The target was nuclease SbcCD subunit C from Cyanophyceae, possibly a single domain of it: MIFESLTLQNFGPYYGHHSLNLRPEGYRSIILIGGLNGGGKTTLVDALRLALYGHRAPIDRRRSLAYADFLAQCVNTHAAPKDSAAVELTFERVIYISGIEKLGQVRVRRTWQRGRKDTLTV

The starting design was a 69-residue minibinder: DLVRRLPDGSFDLAGIRVPAAFYDPAFGVFNLPDLDEARRIVATLARRGLARVLYESDRILIARIRADQ

Folding the sequences together gives this model.
Amino acid sequence: MIFESLTLQNFGPYYGHHSLNLRPEGYRSIILIGGLNGGGKTTLVDALRLALYGHRAPIDRRRSLAYADFLAQCVNTHAAPKDSAAVELTFERVIYISGIEKLGQVRVRRTWQRGRKDTLTV
Amino acid sequence: DLVRRLPDGSFDLAGIRVPAAFYDPAFGVFNLPDLDEARRIVATLARRGLARVLYESDRILIARIRADQ
């Protein structure tokens, strides 16, 4: 799996639209996240896990919250009551067509409003 | 290689010792809660051509760190 981009809308501490280029440079790279670890902290890793796994995401901050309650907690506090939050992950994965290895691009987007389940678009 | 856990529980990040961090190898993400320390580390690695800032604010720094060949 090769990550290409992560887009956030009203997610955790990120108000508005943010798009990050995750595409590797050279042979090997990592993403370093430095920052405030205070209350209401929703991390970039949470966004990645949520995009990939949805209600099955292994997110430490979720603890015993129901999925819809966790999603509502992830909406940025400056977002209007009816504004949506979203996470979108674009990545490449190896697929096999007739035994031939090829790269396939996948886009996964989850969108939700407070008090509702997410909508998945692939 | 790029991230190594040291015996004392700290990390070696591209030759820099980082005592307070969390590393998620499944996503290739290195979390450093201290923003000032993260800025110093990224600045050092950027001078070596090993880091590029992807996003920066007064609360969060996101950077790509690459391995030296």

The site centered on a target strand running from Ser29 to Gly34, which two binder strands flanked through backbone hydrogen bonds. Nearby, a target helix presented Val45, Leu48, Arg49 and Leu52 to binder Phe27. Target Tyr14 and His18 met binder Tyr55, while target Glu25 and Arg28 offered charged partners. All structures and binding outcomes here were computed predictions, with none measured.

The first candidate, Y55V, ranked far lower than the start. Binder Tyr55 had rested against target Tyr14 and His18, and with valine there the complex could not be modeled reliably. A short, branched side chain probably could not replace the ring's broad contact.

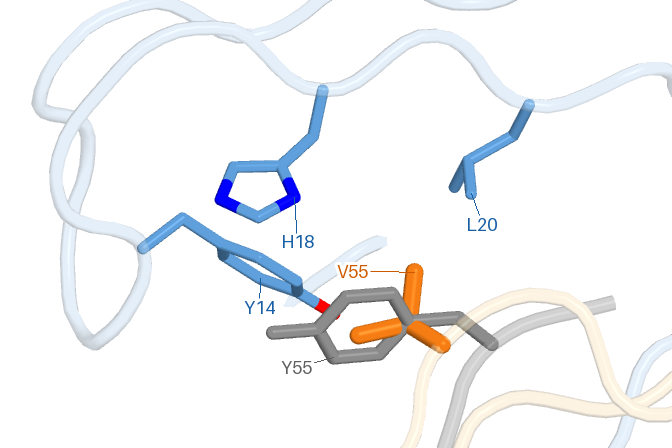
Y55V near target Tyr14, His18 and Leu20, with the old side chain gray, the new one orange and target residues blue. Each close-up shows one of several predicted models, with close polar atoms joined by dashes; the description keeps to bonds found in a majority of the models.

P33E left predicted affinity essentially unchanged. Proline in this binder loop only grazed target Gly35, Leu36 and Asn37, and glutamate was similarly peripheral. The edit was not kept.

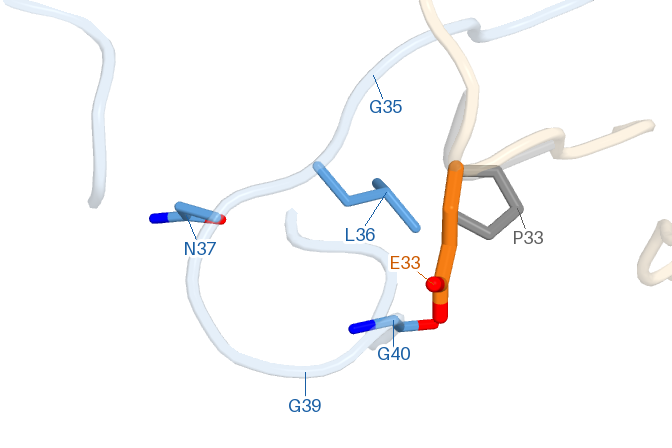
P33E beside target Gly35, Leu36 and Asn37.

With F30D+L32I, predicted binding was weaker. Binder Phe30 had lain against target Ile30 and Leu32, and both edited residues had made backbone bonds to the central strand. No dependable binding arrangement emerged. Placing a charge against hydrophobic side chains was a plausible cost, although the two edits were not separated.

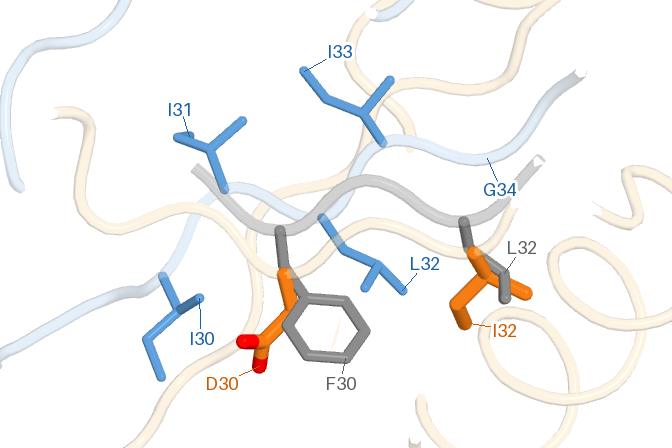
F30D+L32I along the target strand from Ile30 to Gly34.

D24E was expected to reduce affinity. Binder Asp24 had formed a salt bridge with target Arg49, whereas glutamate merely brushed target Phe3. Binder Phe27 also lost contact with Arg49. The charge was the same, so the extra methylene may have put it out of position.

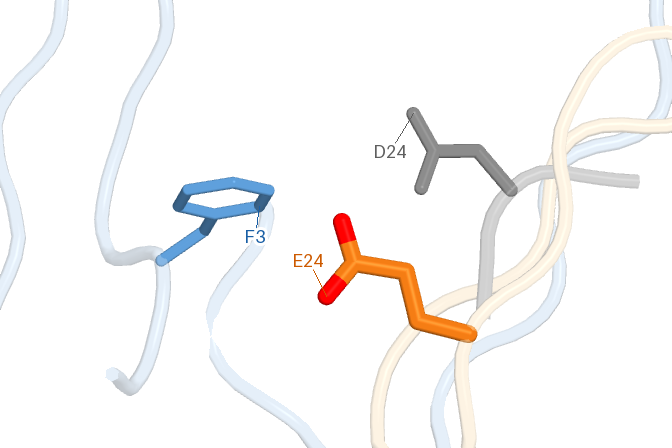
D24E near target Phe3, with the old binder superimposed on the new pose.

G28D+R64Q ranked higher and became the best design so far. Binder Asp28 retained glycine's backbone bond to target Ile31, while adding a salt bridge to target Arg28 and contact with target Ile30. Binder Gln64 gave up arginine's salt bridge to target Glu25 but still bonded to the backbone of target Leu22 and Arg23. Binder Tyr23 also gained a hydrogen bond to Arg28. The new charge pair may have helped, but neither edit was tested alone.

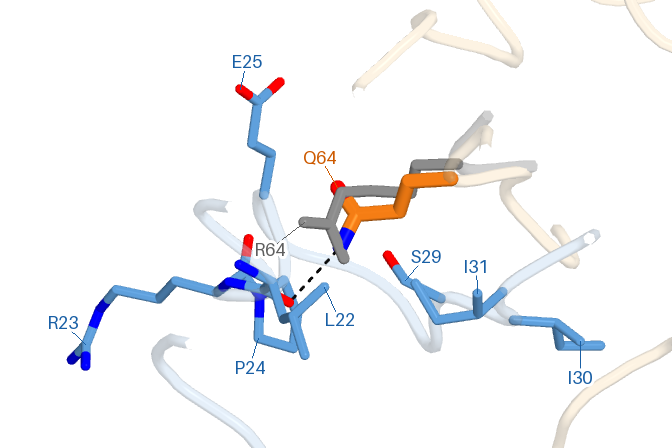
R64Q among target Leu22, Arg23, Glu25, Ser29 and Ile31.

Adding F30I raised predicted affinity again, and this edit was carried forward too. In the binder's strand, isoleucine preserved the backbone bonds to target Ile31 and Ile33 and the contact with target Ile30, though not that with target Leu32. Binder Phe11 now reached target Ile30, and binder Val29 regained target Val45. A compact, beta-branched hydrophobe suits a strand and may have let its neighbors settle closer.

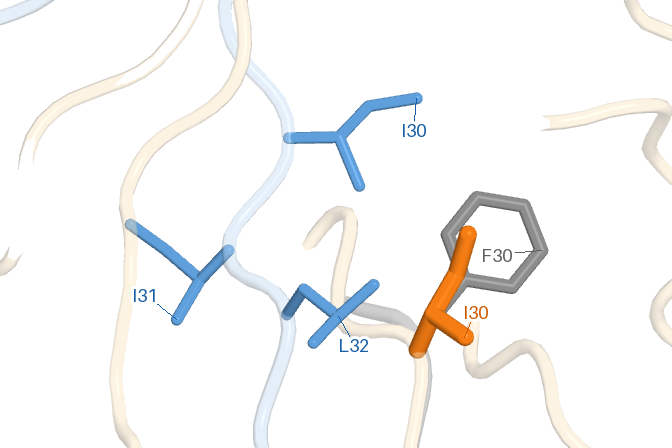
F30I facing target Ile30, Ile31 and Leu32.

Predicted binding was much weaker for R52L+I65W. Binder Arg52 had paired with target Glu25 and bonded to the backbone of target Asn21 and Arg23, while binder Ile65 had sat against target Ile30. The candidate yielded no trustworthy pose. Lost polar bonds, crowding by tryptophan, or both could have been responsible.

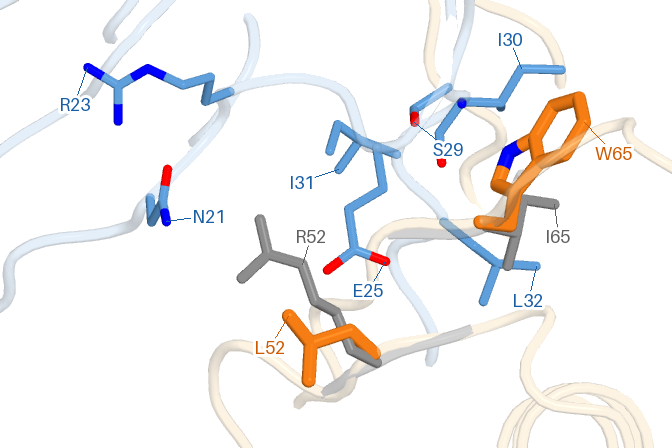
R52L+I65W superimposed on the earlier design's pose, near target Asn21, Arg23, Glu25 and Ile30.

F27Y+Y55D also ranked far below the best design so far. Binder Tyr27 stayed against the target helix, touching Leu52 but no longer Val45. Binder Asp55 replaced ring packing on target Tyr14 and His18 with a hydrogen bond to Tyr14, and binder Ile60 and Ile62 lost their contacts in that patch. This echoed Y55V, though the added hydroxyl at position 27 could also have contributed.

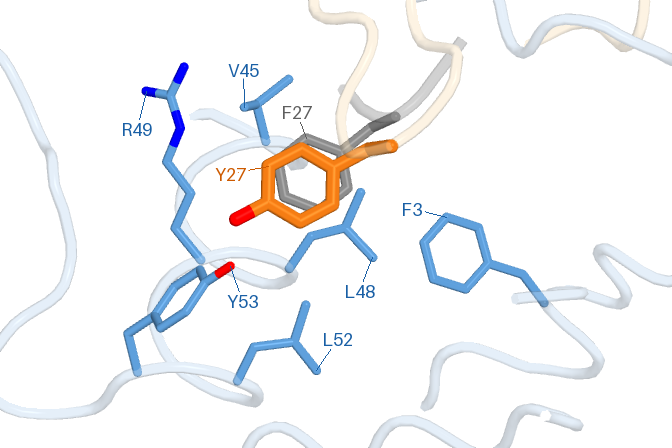
F27Y beside target Phe3, Val45, Leu48, Arg49 and Leu52.

Y23V lowered predicted affinity sharply. Binder Tyr23 had hydrogen-bonded to target Arg28, while valine made no lasting contact with the target. One bond might not account for so large a drop, and the ring may also have supported the binder's own structure.

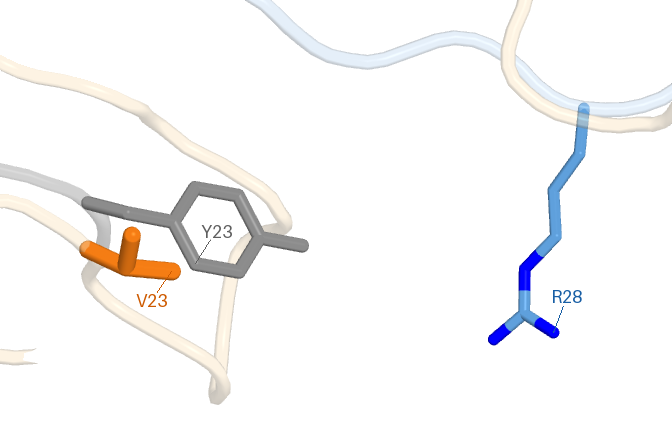
Y23V near target Arg28.

Q64E was expected to reduce affinity greatly. Glutamate still touched target Ser29 and Ile31 and bonded to Ser29, but it lost the binder glutamine's bonds to the backbone of target Leu22 and Arg23. Arginine and glutamine can both donate hydrogen bonds to backbone carbonyls, whereas a carboxylate cannot. Repulsion from nearby target Glu25 may have added to the cost.

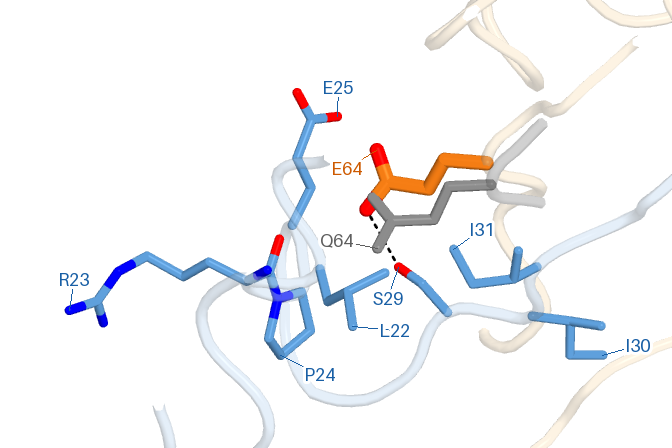
Q64E among target Leu22, Arg23, Glu25, Ser29 and Ile31.

The candidate with D28Y ranked much lower. Tyrosine lay against target Arg28 and Ile30 and hydrogen-bonded to the arginine, but the salt bridge was gone. So were the links from binder Tyr23 to Arg28 and from binder Asp24 to target Arg49. Extra bulk apparently made a poor substitute for a small, complementary charge.

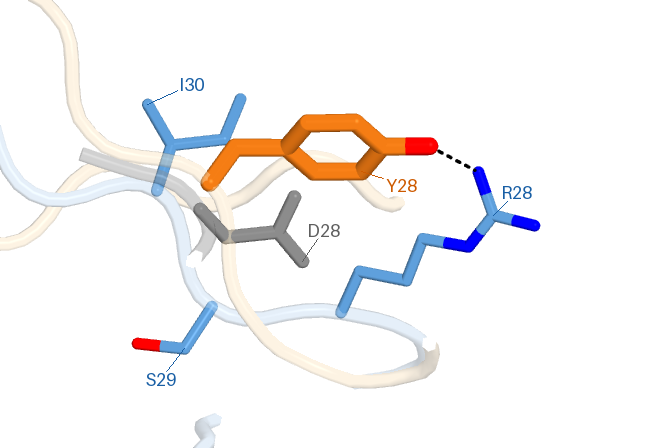
D28Y beside target Arg28, Ser29 and Ile30.

For R66Y, predicted binding was far weaker. Binder Arg66 had touched target Glu25, and tyrosine added a hydrogen bond to it and contact with target Ser29. Elsewhere, however, binder Tyr23 and Asp28 both lost their bonds to target Arg28. The local gains seemed to come at the expense of neighboring interactions.

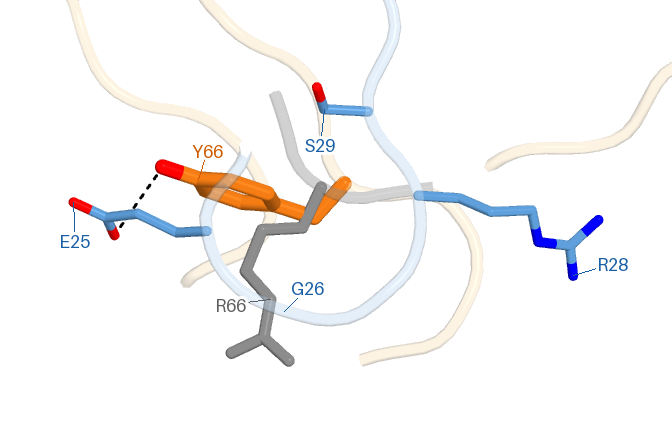
R66Y near target Glu25, Gly26, Arg28 and Ser29.

V29I ranked about level with the best design so far and was not adopted. Isoleucine kept the binder valine's contacts with target Ile33 and Val45 and also reached target Ile31. This hydrophobic spot appeared to accept an extra carbon without rewarding it.

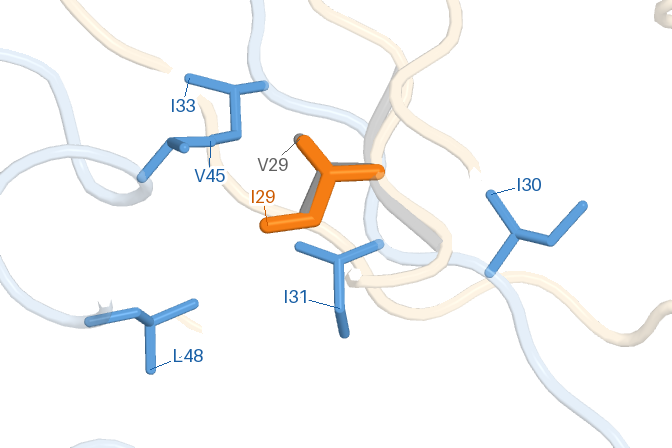
V29I near target Ile31, Ile33, Val45 and Leu48.

Predicted affinity held steady with V42L+R59Y, and neither edit was retained. Binder helix residue Val42 had only skimmed target Leu32, and leucine made no persistent contact. In a binder loop, Tyr59 lost arginine's backbone bond to target Leu36, while binder Ile41 gained contact with target Leu32. Both edited positions seemed marginal to the interface.

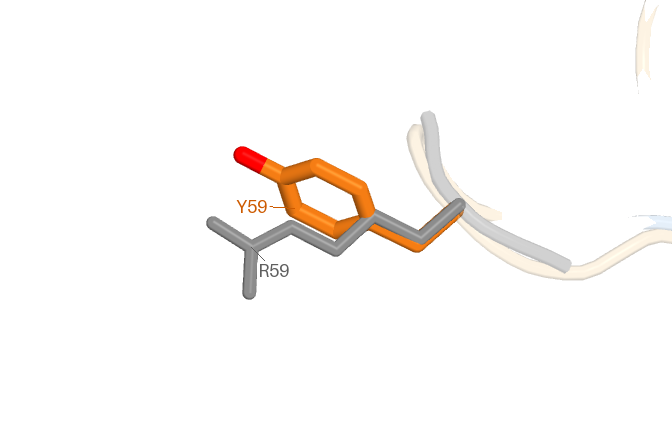
R59Y, with no target residue close enough to be drawn.

L32A made no appreciable difference to predicted binding and was set aside. Alanine kept the backbone bond to target Ile33 but lost the one to Gly35, while binder Leu35 gained contact with target Gly34 and Leu36. Binder position 32 evidently worked mainly through its backbone, which made F30D the likelier source of the earlier F30D+L32I decline.

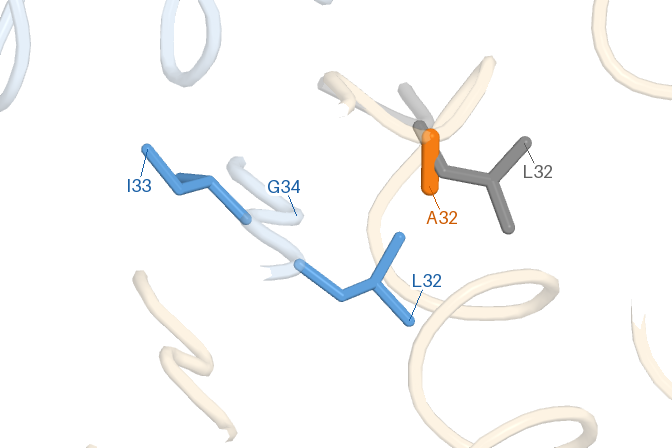
L32A alongside target Leu32, Ile33 and Gly34.

A26E was expected to enhance affinity, and it joined the best design so far. Alanine in this binder loop had made no stable contact, but glutamate formed a salt bridge with target Arg49 and a hydrogen bond with target Tyr53. An unused position thus gained two polar partners, the likely source of the benefit. Binder Tyr23 lost its bond to target Arg28, suggesting that this bond alone had not explained the Y23V result.

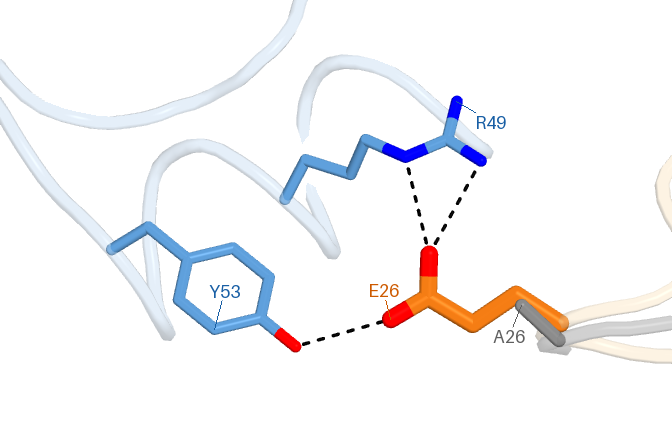
A26E with target Arg49 and Tyr53.

Predicted affinity was much lower for I30T+R52L. Binder Thr30 still touched target Leu32 but lost contact with target Ile30 and the backbone bond to Ile33. Binder Leu52 scarcely reached target Glu25, giving up arginine's salt bridge and hydrogen bonds. Both candidates containing R52L ranked far lower, but each had a second edit, so its share remained uncertain.

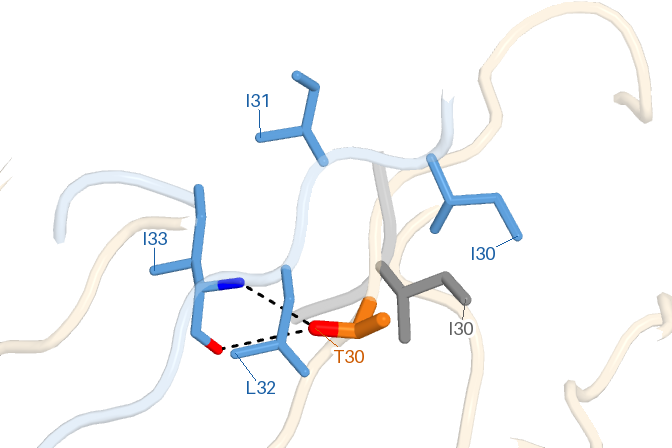
I30T near target Ile30, Leu32 and Ile33, with the old binder superimposed on the new pose.

I30G weakened predicted binding. Glycine maintained both backbone bonds, to target Ile31 and Ile33, but had no side chain to cover target Ile30 and Leu32. Strand pairing alone seemed insufficient at this binder position, and glycine's flexibility may also have loosened the strand.

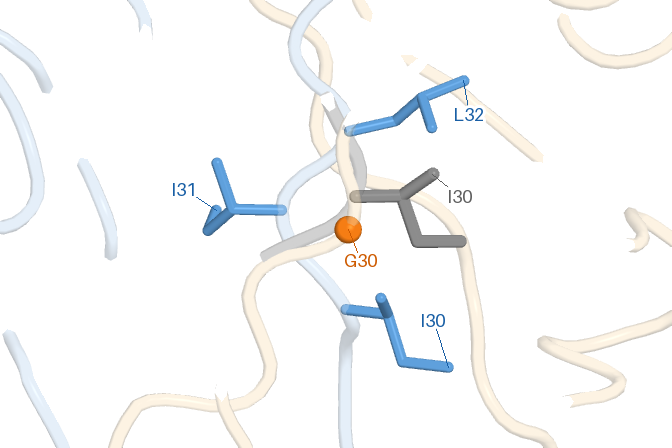
I30G opposite target Ile30, Ile31 and Leu32.

The best design overall combined A26E+G28D+F30I+R64Q and ranked far higher than the start, with a confidently modeled interface: DLVRRLPDGSFDLAGIRVPAAFYDPEFDVINLPDLDEARRIVATLARRGLARVLYESDRILIAQIRADQ

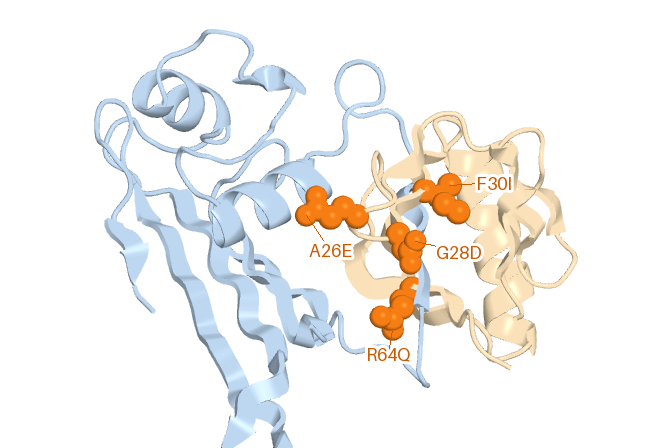
The final complex, with the target pale blue, the binder pale orange and side chains that differ from the start as orange spheres.

The predictions favored a binder that paired its backbone along both sides of the target's central strand and covered the adjacent hydrophobic surface. Isoleucine was the preferred residue tried at binder position 30, valine or isoleucine served at 29, and Phe27 lay against the target helix. Tyrosine was favored at 55, against target Tyr14 and His18, and at 23.

Around that core, the predictions favored well-placed charges: binder Asp24 and Glu26 for target Arg49, Asp28 for target Arg28, and probably Arg52 for target Glu25. Position 64 called for a hydrogen-bond donor such as glutamine. The edits to avoid were an acid at 64, a longer acid at 24, tyrosine at 28 or 66, small replacements for either favored tyrosine, and glycine or, less certainly, a polar residue at 30. The substitutions tried at binder positions 33, 42 and 59, like alanine at 32, offered no predicted gain.